Mutational analysis of a minibinder against an archaeal pyridoxamine 5'-phosphate oxidase domain protein

A binder at this site must fit a chemically mixed surface, where nonpolar side chains on β-strands lie among charged residues, aromatic rings and backbone groups available for hydrogen bonding. The target is an archaeal pyridoxamine 5'-phosphate oxidase N-terminal domain-containing protein, and the binder is a 63-residue minibinder. All structures and binding outcomes described here are predictions, with no experimental measurements behind them.

Target sequence: MLMLSKEKMDFLKEARVGRIATIGYKNLHLVPICYAYDERNFYIATDKESVKAKNLRKNPEAVLLIDEYFEDWSKLKGIMIKGKVEIIEKGEEFKYGKDLLYKKYPQYEKEVPIKEGESVILKLEPKKIISWGWK

Starting binder sequence: MSFKKYSRIMVKAAREESPDMTDADEFFLVAALYHHMRAANDPDGKLAGQPLVLTLEKVEALM

Modelled complex:
């Protein structure tokens, strides 16, 4: 069981943009993403045919980076989450992930509707957490 | 300051705060920091949101 301080959990809940790395053939694919965090798992919606979805079907390992950049480098902090992704295509877990994302990003439903058959939900279960700038 | 200096500072801080950090973890961290730094150094926002594909050789060269 991974233990996070309240400060780190609040940071993960409040940040709006993360970066996900997925494993392709002899490469990494990196893209910014919206995500929702429920203190246990991270939920990301994507097109079912996206590069990240295709990569994760072959290798479910992913890395999520959530950090802040400041010109004053003494303020830099971040969290890197290494974990395993389950791809959710439909049903109750799909709705749960969708609802979390719509709550966190009020504009999401209007701008990029999440639909069964077109979208998938990536459920990332954290396995290892690496952080900097918290001490 | 170069990306190598920036990433080495962040990796050092990460290893101090996470003593079980492996070389594989460092590899992913360097790749993700590089992606963020490119977006942050784009004053017109043209690189923000763009995916980045990095070969393993390229990531090793950044370390």
């Amino acid at each position: 069981m991974l233990m996070l301080s309240k400060e780190k959990m609040d940071f993960l809940k409040e940040a709006r943009v993360g970066r996900i790395a997925t494993i392709g053939y002899k490469n990494l694919h990196l893209v910014p993403i919206c995500y929702a965090y429920d203190e246990r798992n991270f939920y990301i919606a994507t097109d079912k045919e996206s590069v990240k979805a295709k990569n994760l079907r072959k290798n479910p390992e992913a890395v999520l980076l959530i950090d802040e950049y400041f010109e004053d480098w003494s303020k830099l902090k971040g969290i890197m989450i290494k974990g395993k992704v389950e791809i959710i295509e439909k049903g109750e877990e799909f709705k749960y992930g969708k609802d979390l994302l719509y709550k966190k990003y009020p504009q999401y439903e209007k701008e990029v509707p999440i639909k069964e058959g077109e979208s998938v939900i990536l459920k990332l279960e954290p396995k290892k957490i690496i952080s900097w700038g918290w001490k | 300051m170069s990306f190598k200096k920036y990433s080495r500072i962040m990796v050092k801080a990460a290893r101090e705060e996470s003593p079980d950090m492996t070389d594989a973890d460092e590899f992913f961290l360097v790749a993700a920091l590089y992606h963020h730094m490119r977006a942050a150094n784009d004053p017109d926002g043209k690189l923000a949101g763009q995916p980045l594909v990095l070969t393993l050789e390229k990531v090793e060269a950044l370390m």

The binder's first helix runs past target W73, L76 and W132, its second helix lies across the target's strands, and a short binder strand pairs with the backbone of target L28 and L30. Each mutant is made from, and compared with, the reference, meaning the best design so far. The starting binder is the first reference, and all mutations are in the binder.

If the binder is given L to W at position 29 and A to Y at position 32, it is predicted to bind the target worse. In the reference, these second-helix residues face the target, L29 against target M80 and W132, and A32 against target L65. The mutant cannot be placed reliably, so its contacts are unknown. Crowding by one or both rings is a plausible cause.

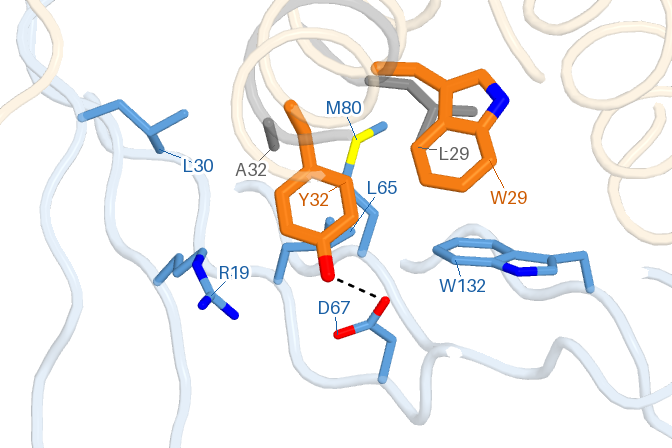
L to W at position 29 and A to Y at position 32, with old side chains in gray, new ones in orange and target residues, including L65, M80 and W132, in blue. Throughout, dashed lines are the polar contacts of just the one model drawn; only those that persist from model to model count as bonds in the text.

After E to D at position 16, the computed affinity for the target is about the same. Binder E16, in the first helix, makes a backbone hydrogen bond to target K135, whereas D16 only grazes that residue. The bond appears to contribute little, and the reference is retained.

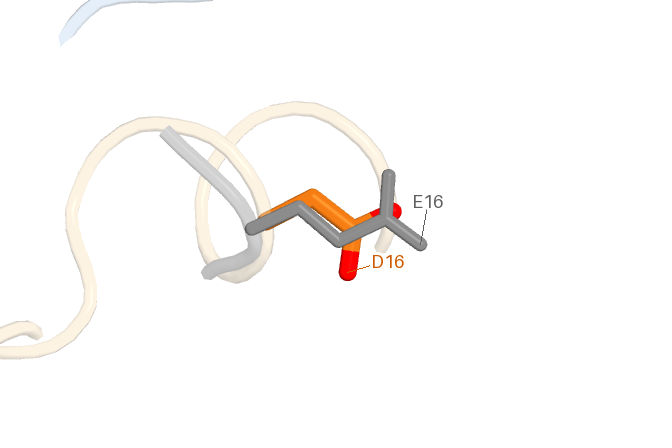
E to D at position 16, with no target residue near enough to be drawn.

The mutant with L to P at position 54 is built from the reference and is predicted to be the weaker binder. L54, in the binder's strand, pairs its backbone with target L28 and rests its side chain on target L30. No dependable bound structure is obtained for the mutant. Proline lacks an amide hydrogen and fits strands poorly, so it probably disrupts the pairing.

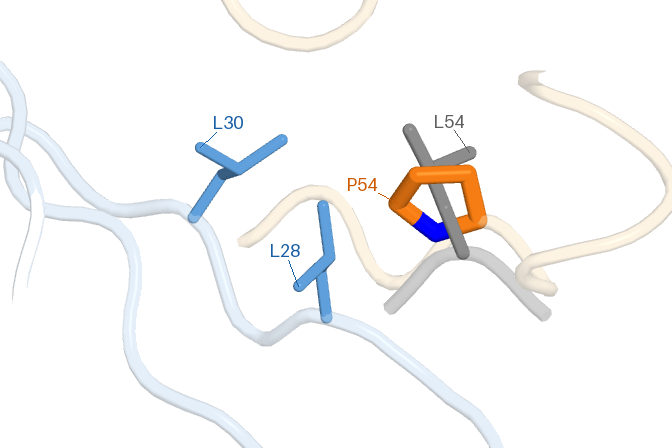
L to P at position 54, beside target L28 and L30.

Once A to M at position 39 and L to R at position 52 are introduced, the modelled interaction with the target weakens. Binder A39, in the second helix, scarcely reaches target R19, while the strand residue L52 shares a backbone hydrogen bond with target L30. The mutant's placement is uncertain, so contacts cannot explain the loss or assign it to either mutation.

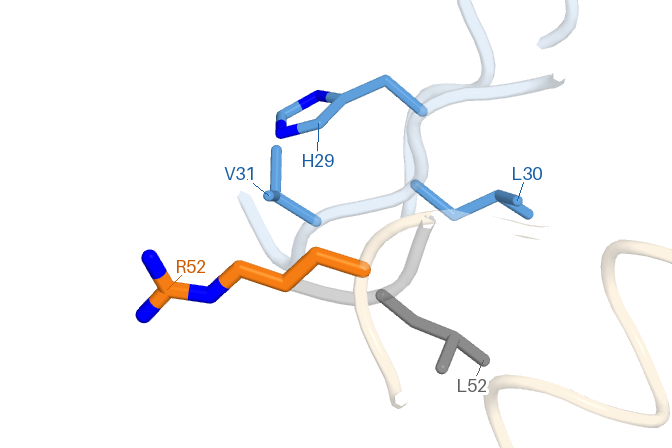
L to R at position 52, near target H29, L30 and V31.

Given A to L at position 32, the binder is expected to bind the target far better. Alanine reaches only target L65, whereas leucine extends from the second helix to target R19, I20, A21, L30, V63 and L65. It probably fills a largely nonpolar hollow that a methyl group leaves vacant. Elsewhere, binder F28 and L52 gain contact with target K82 and L30, respectively, and binder H36 gains a hydrogen bond to target R19. This mutant becomes the reference.

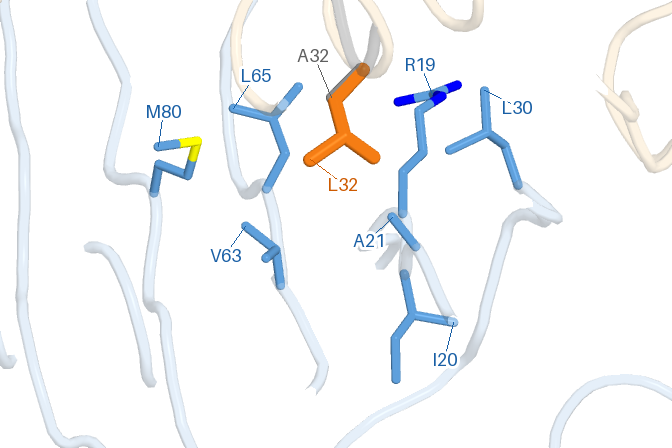
A to L at position 32, among target R19, I20, A21, L30, V63 and L65.

After Y to W at position 6 and M to I at position 10, the predicted affinity is essentially unchanged. Both lie in the first helix. W6 meets target Y69, W73 and L76, as the tyrosine does, while I10 adds target W132 to the methionine's contact with L76. The hydrogen bond to target R19 passes from binder H36 to H35, and binder L56 leaves target N27. The mutations could be individually neutral or could cancel, and the pair is not adopted.

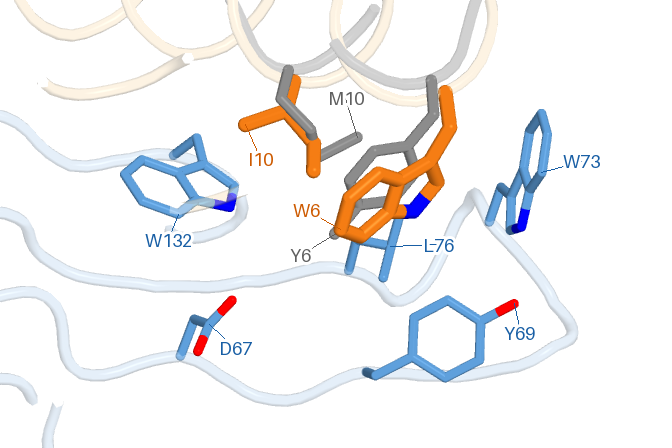
Y to W at position 6 and M to I at position 10, with target Y69, W73, L76 and W132.

The mutant with P to M at position 51 and L to W at position 52 is computed to be much the weaker binder. Position 51, in the loop before the strand, still touches target H29 and V31, and position 52 keeps both its backbone bond and its packing with target L30. The contacts therefore do not explain the drop, although loss of proline's rigidity or the bulk of tryptophan may contribute.

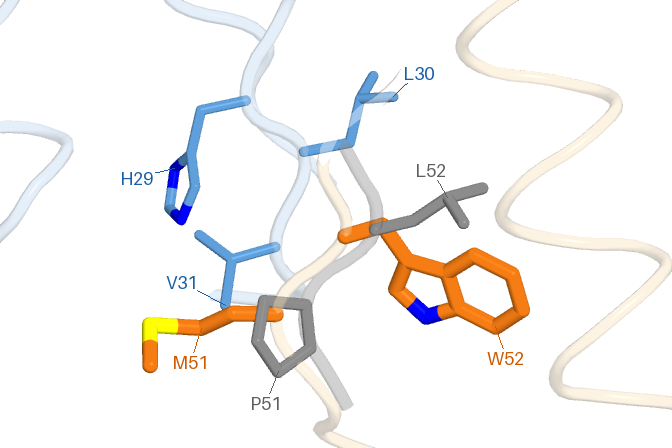
P to M at position 51 and L to W at position 52, with target H29, L30 and V31.

Once E to H at position 17 is introduced, the predicted interaction weakens. From the first helix, E17 hydrogen-bonds to the backbone of target G133, W134 and K135. Histidine stays against target W132 and W134 but bonds to K8 and S131 instead, and binder F28 loses contact with target I23. A carboxylate is well suited to a run of backbone amides, and the replacement bonds apparently do not compensate.

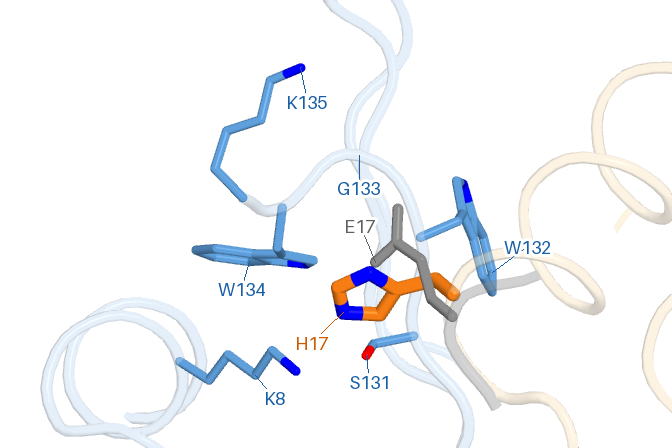
E to H at position 17, with target K8 and S131 through K135.

If the binder is given M to I at position 10 alone, it is predicted to bind better. Isoleucine keeps target L76 and adds W132, although binder H36 loses its hydrogen bond to target R19 and its packing against D67. The branched side chain may fit more snugly between the two nonpolar residues. The result also suggests that tryptophan at position 6 offsets this benefit in the earlier pair. I10 is carried into the reference.

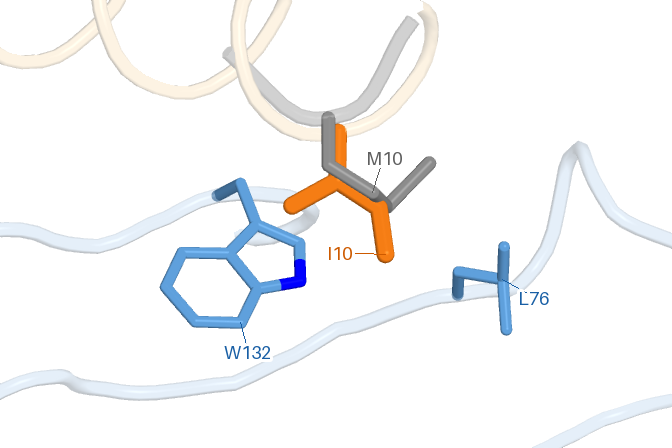
M to I at position 10, beside target L76 and W132.

After L to M at both positions 29 and 32, the modelled affinity is about the same. Binder M29 retains target M80 and W132 and adds I130. Binder M32 occupies much the same hollow as leucine, exchanging target L30 for L64, and binder H36 again packs against target D67. Flexible nonpolar side chains of similar size seem acceptable here, but the leucines stay.

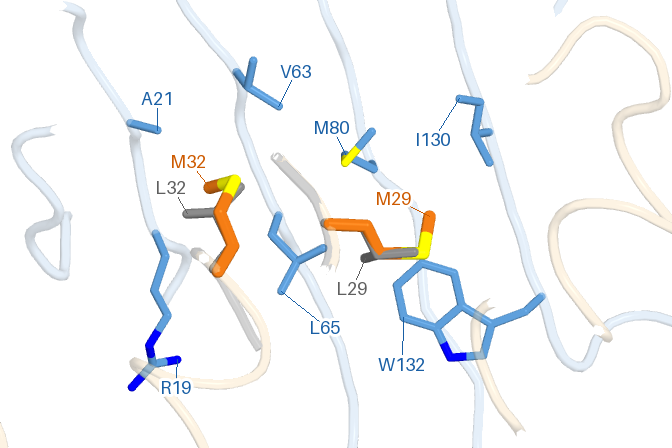
L to M at positions 29 and 32, with target R19, A21, V63, L65, M80, I130 and W132.

Built from the reference, the mutant with L to V at position 32 and V to D at position 53 is the weaker binder in the prediction. V32 touches only target L65, as alanine does. In the strand, D53 trades packing against target N27 for a hydrogen bond to H29. Binder E17 also loses its bond to target K135, and binder S18 and L56 lose contact with target I130 and K26. Underfilling the hollow is a likely cause, though this pair alone cannot establish it.

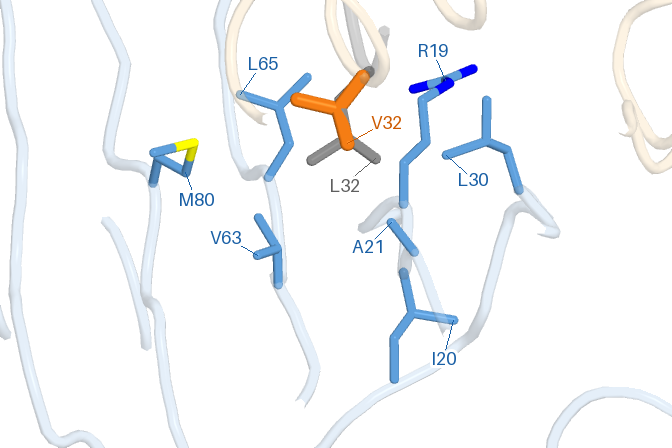
L to V at position 32, among target R19, I20, A21, L30, V63 and L65.

Once K to R at position 5 and L to A at position 54 are introduced, the computed interaction weakens. In the first helix, R5 lies against target W73, which lysine only brushes. A54 keeps the backbone bond to target L28 but no longer reaches L30, and binder L56 loses target K26. The lost nonpolar packing may outweigh the added contact, but neither mutation is examined alone.

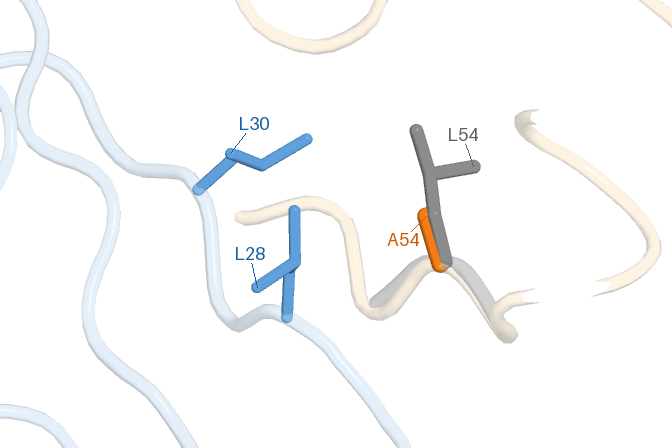
L to A at position 54, beside target L28 and L30.

Given M to F at position 37 and L to F at position 56, the binder is expected to bind better. Position 37, in the second helix, switches from target Y69 to W73. In the third helix, where leucine touches only target K26, F56 lies along K26, N27 and L28 and forms a backbone hydrogen bond with K26. Binder A40 now meets target Y69, and binder H36 recovers its bond to target R19 and its packing against D67. Either ring could help by covering more surface, and both enter the reference.

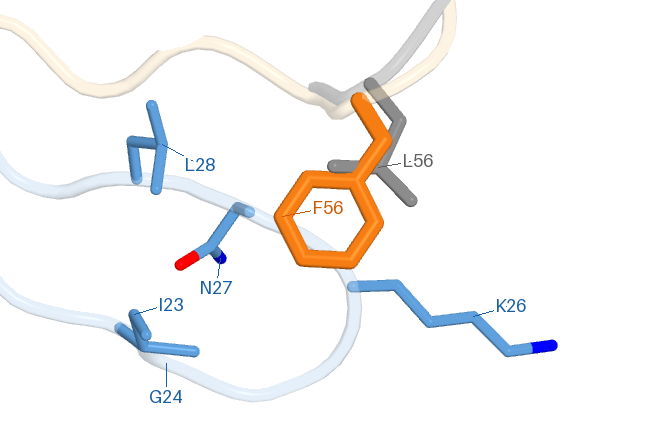
L to F at position 56, with target I23, G24, K26, N27 and L28.

After Q to E at position 50, the predicted affinity is about the same. Either loop residue makes only glancing contact with target L30 and P32, which may be why the added charge matters little. Binder E17 loses its bond to the backbone of target K135 without evident cost. The reference keeps Q50.

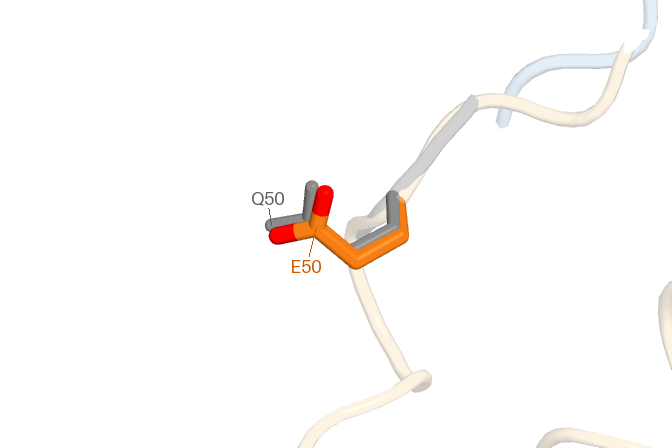
Q to E at position 50, with no target residue within drawing distance.

The mutant with V to D at position 53 alone is computed to be neither clearly stronger nor weaker than the reference. Aspartate again replaces packing against target N27 with a hydrogen bond to H29, while binder P51 loses contact with that histidine. Although the reference has since changed, this result points to valine at position 32 as the source of the loss when the two are combined. V53 is retained.

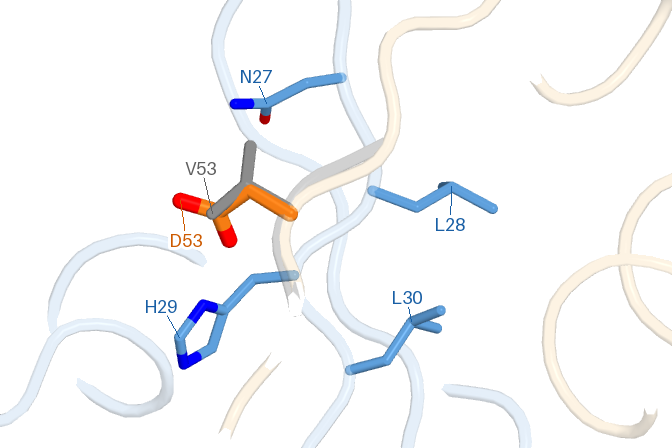
V to D at position 53, with target N27, L28, H29 and L30.

Once A to R at position 14 and L to D at position 29 are introduced, the modelled interaction weakens greatly. Position 14, in the first helix, still contacts target W132, but D29 loses W132 and keeps only M80. Binder E17 stops packing against target S131 and W134, and binder F28 leaves target K82. Placing charges on this nonpolar patch probably carries a desolvation cost, although the share of each mutation is unknown.

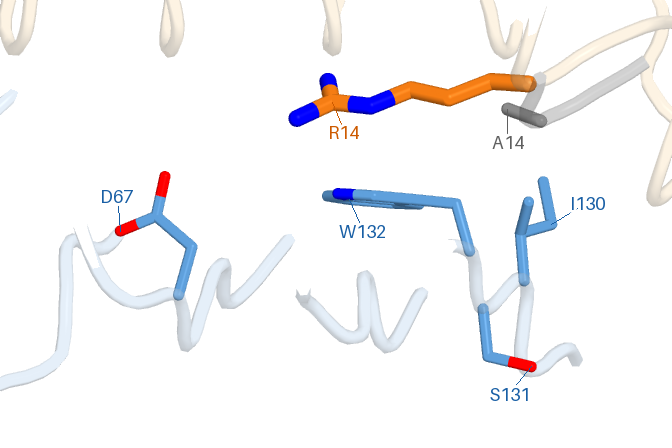
A to R at position 14, with target D67, I130, S131 and W132.

If the binder is given D to W at position 25, it is predicted to bind worse. D25, in the second helix, forms salt bridges with target K82 and K128. Tryptophan touches both lysines as well as target M80 and I130, but offers no negative charge. Binder D20 exchanges its backbone bond to target K128 for a salt bridge, and binder F28 and A31 lose target K82 and L30. The original charge pairing seems worth more than the ring's packing.

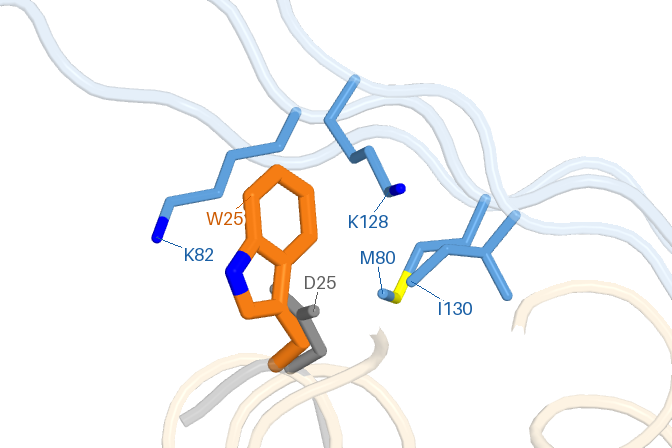
D to W at position 25, with target M80, K82, K128 and I130.

After D to P at position 20 and H to F at position 35, the computed affinity is about the same. The loop residue P20 preserves the backbone bond to target K128. In the second helix, F35 covers target R19, L30, V31 and P32 as histidine does, without the hydrogen bond to R19. Binder E17 loses packing against target S131 and W134, and binder A31 against target L30. The preserved backbone bond and ring contacts may suffice, and the reference stands.

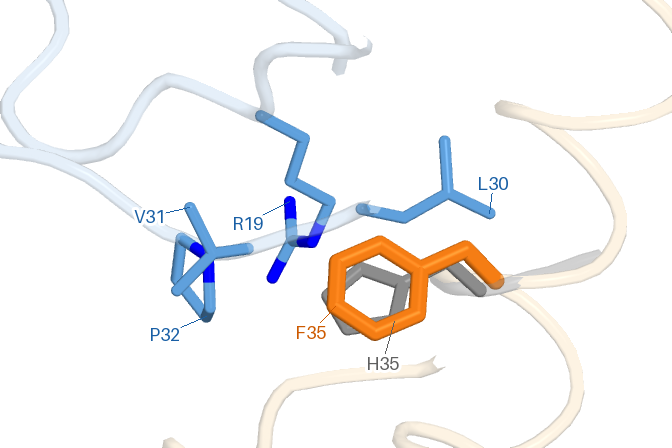
H to F at position 35, with target R19, L30, V31 and P32.

The best design of the series carries M to I at position 10, A to L at position 32, M to F at position 37 and L to F at position 56. It is predicted to bind far better than the starting binder, and its interface is modelled with confidence.

Final binder sequence: MSFKKYSRIIVKAAREESPDMTDADEFFLVALLYHHFRAANDPDGKLAGQPLVLTFEKVEALM

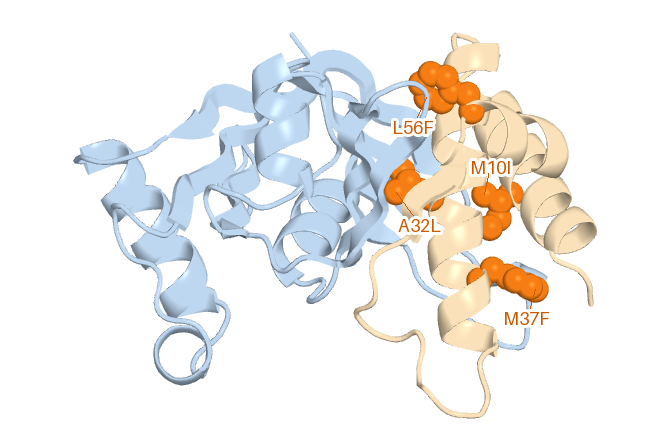
The whole final complex, with the target in pale blue, the binder in pale orange and the side chains that differ from the start as orange spheres.

The predictions favor, above all, a medium-sized nonpolar side chain at binder position 32, reaching into the hollow around target A21, V63 and L65. Leucine serves well and methionine appears tolerated, while alanine and probably valine are too short. Around target L76, M80 and W132, they favor isoleucine at position 10 and leucine or methionine at position 29. Phenylalanines at positions 37 and 56 are favored as a pair, against target W73 and K26 through L28, respectively.

The favored polar anchors are glutamate at position 17, facing the backbone of target G133 through K135, and aspartate at position 25, between target K82 and K128. The binder's strand is best left paired with target L28 and L30, with leucines at positions 52 and 54 and proline just before it. Positions 16, 20, 35, 50 and 53 accept the substitutions examined. The predictions argue against histidine at position 17, tryptophan at position 25 and proline at position 54. On the less certain evidence of paired mutations, they also disfavor large rings at positions 29 and 32, charges at positions 14 and 29, bulky replacements at positions 51 and 52, and a shortened side chain at position 54.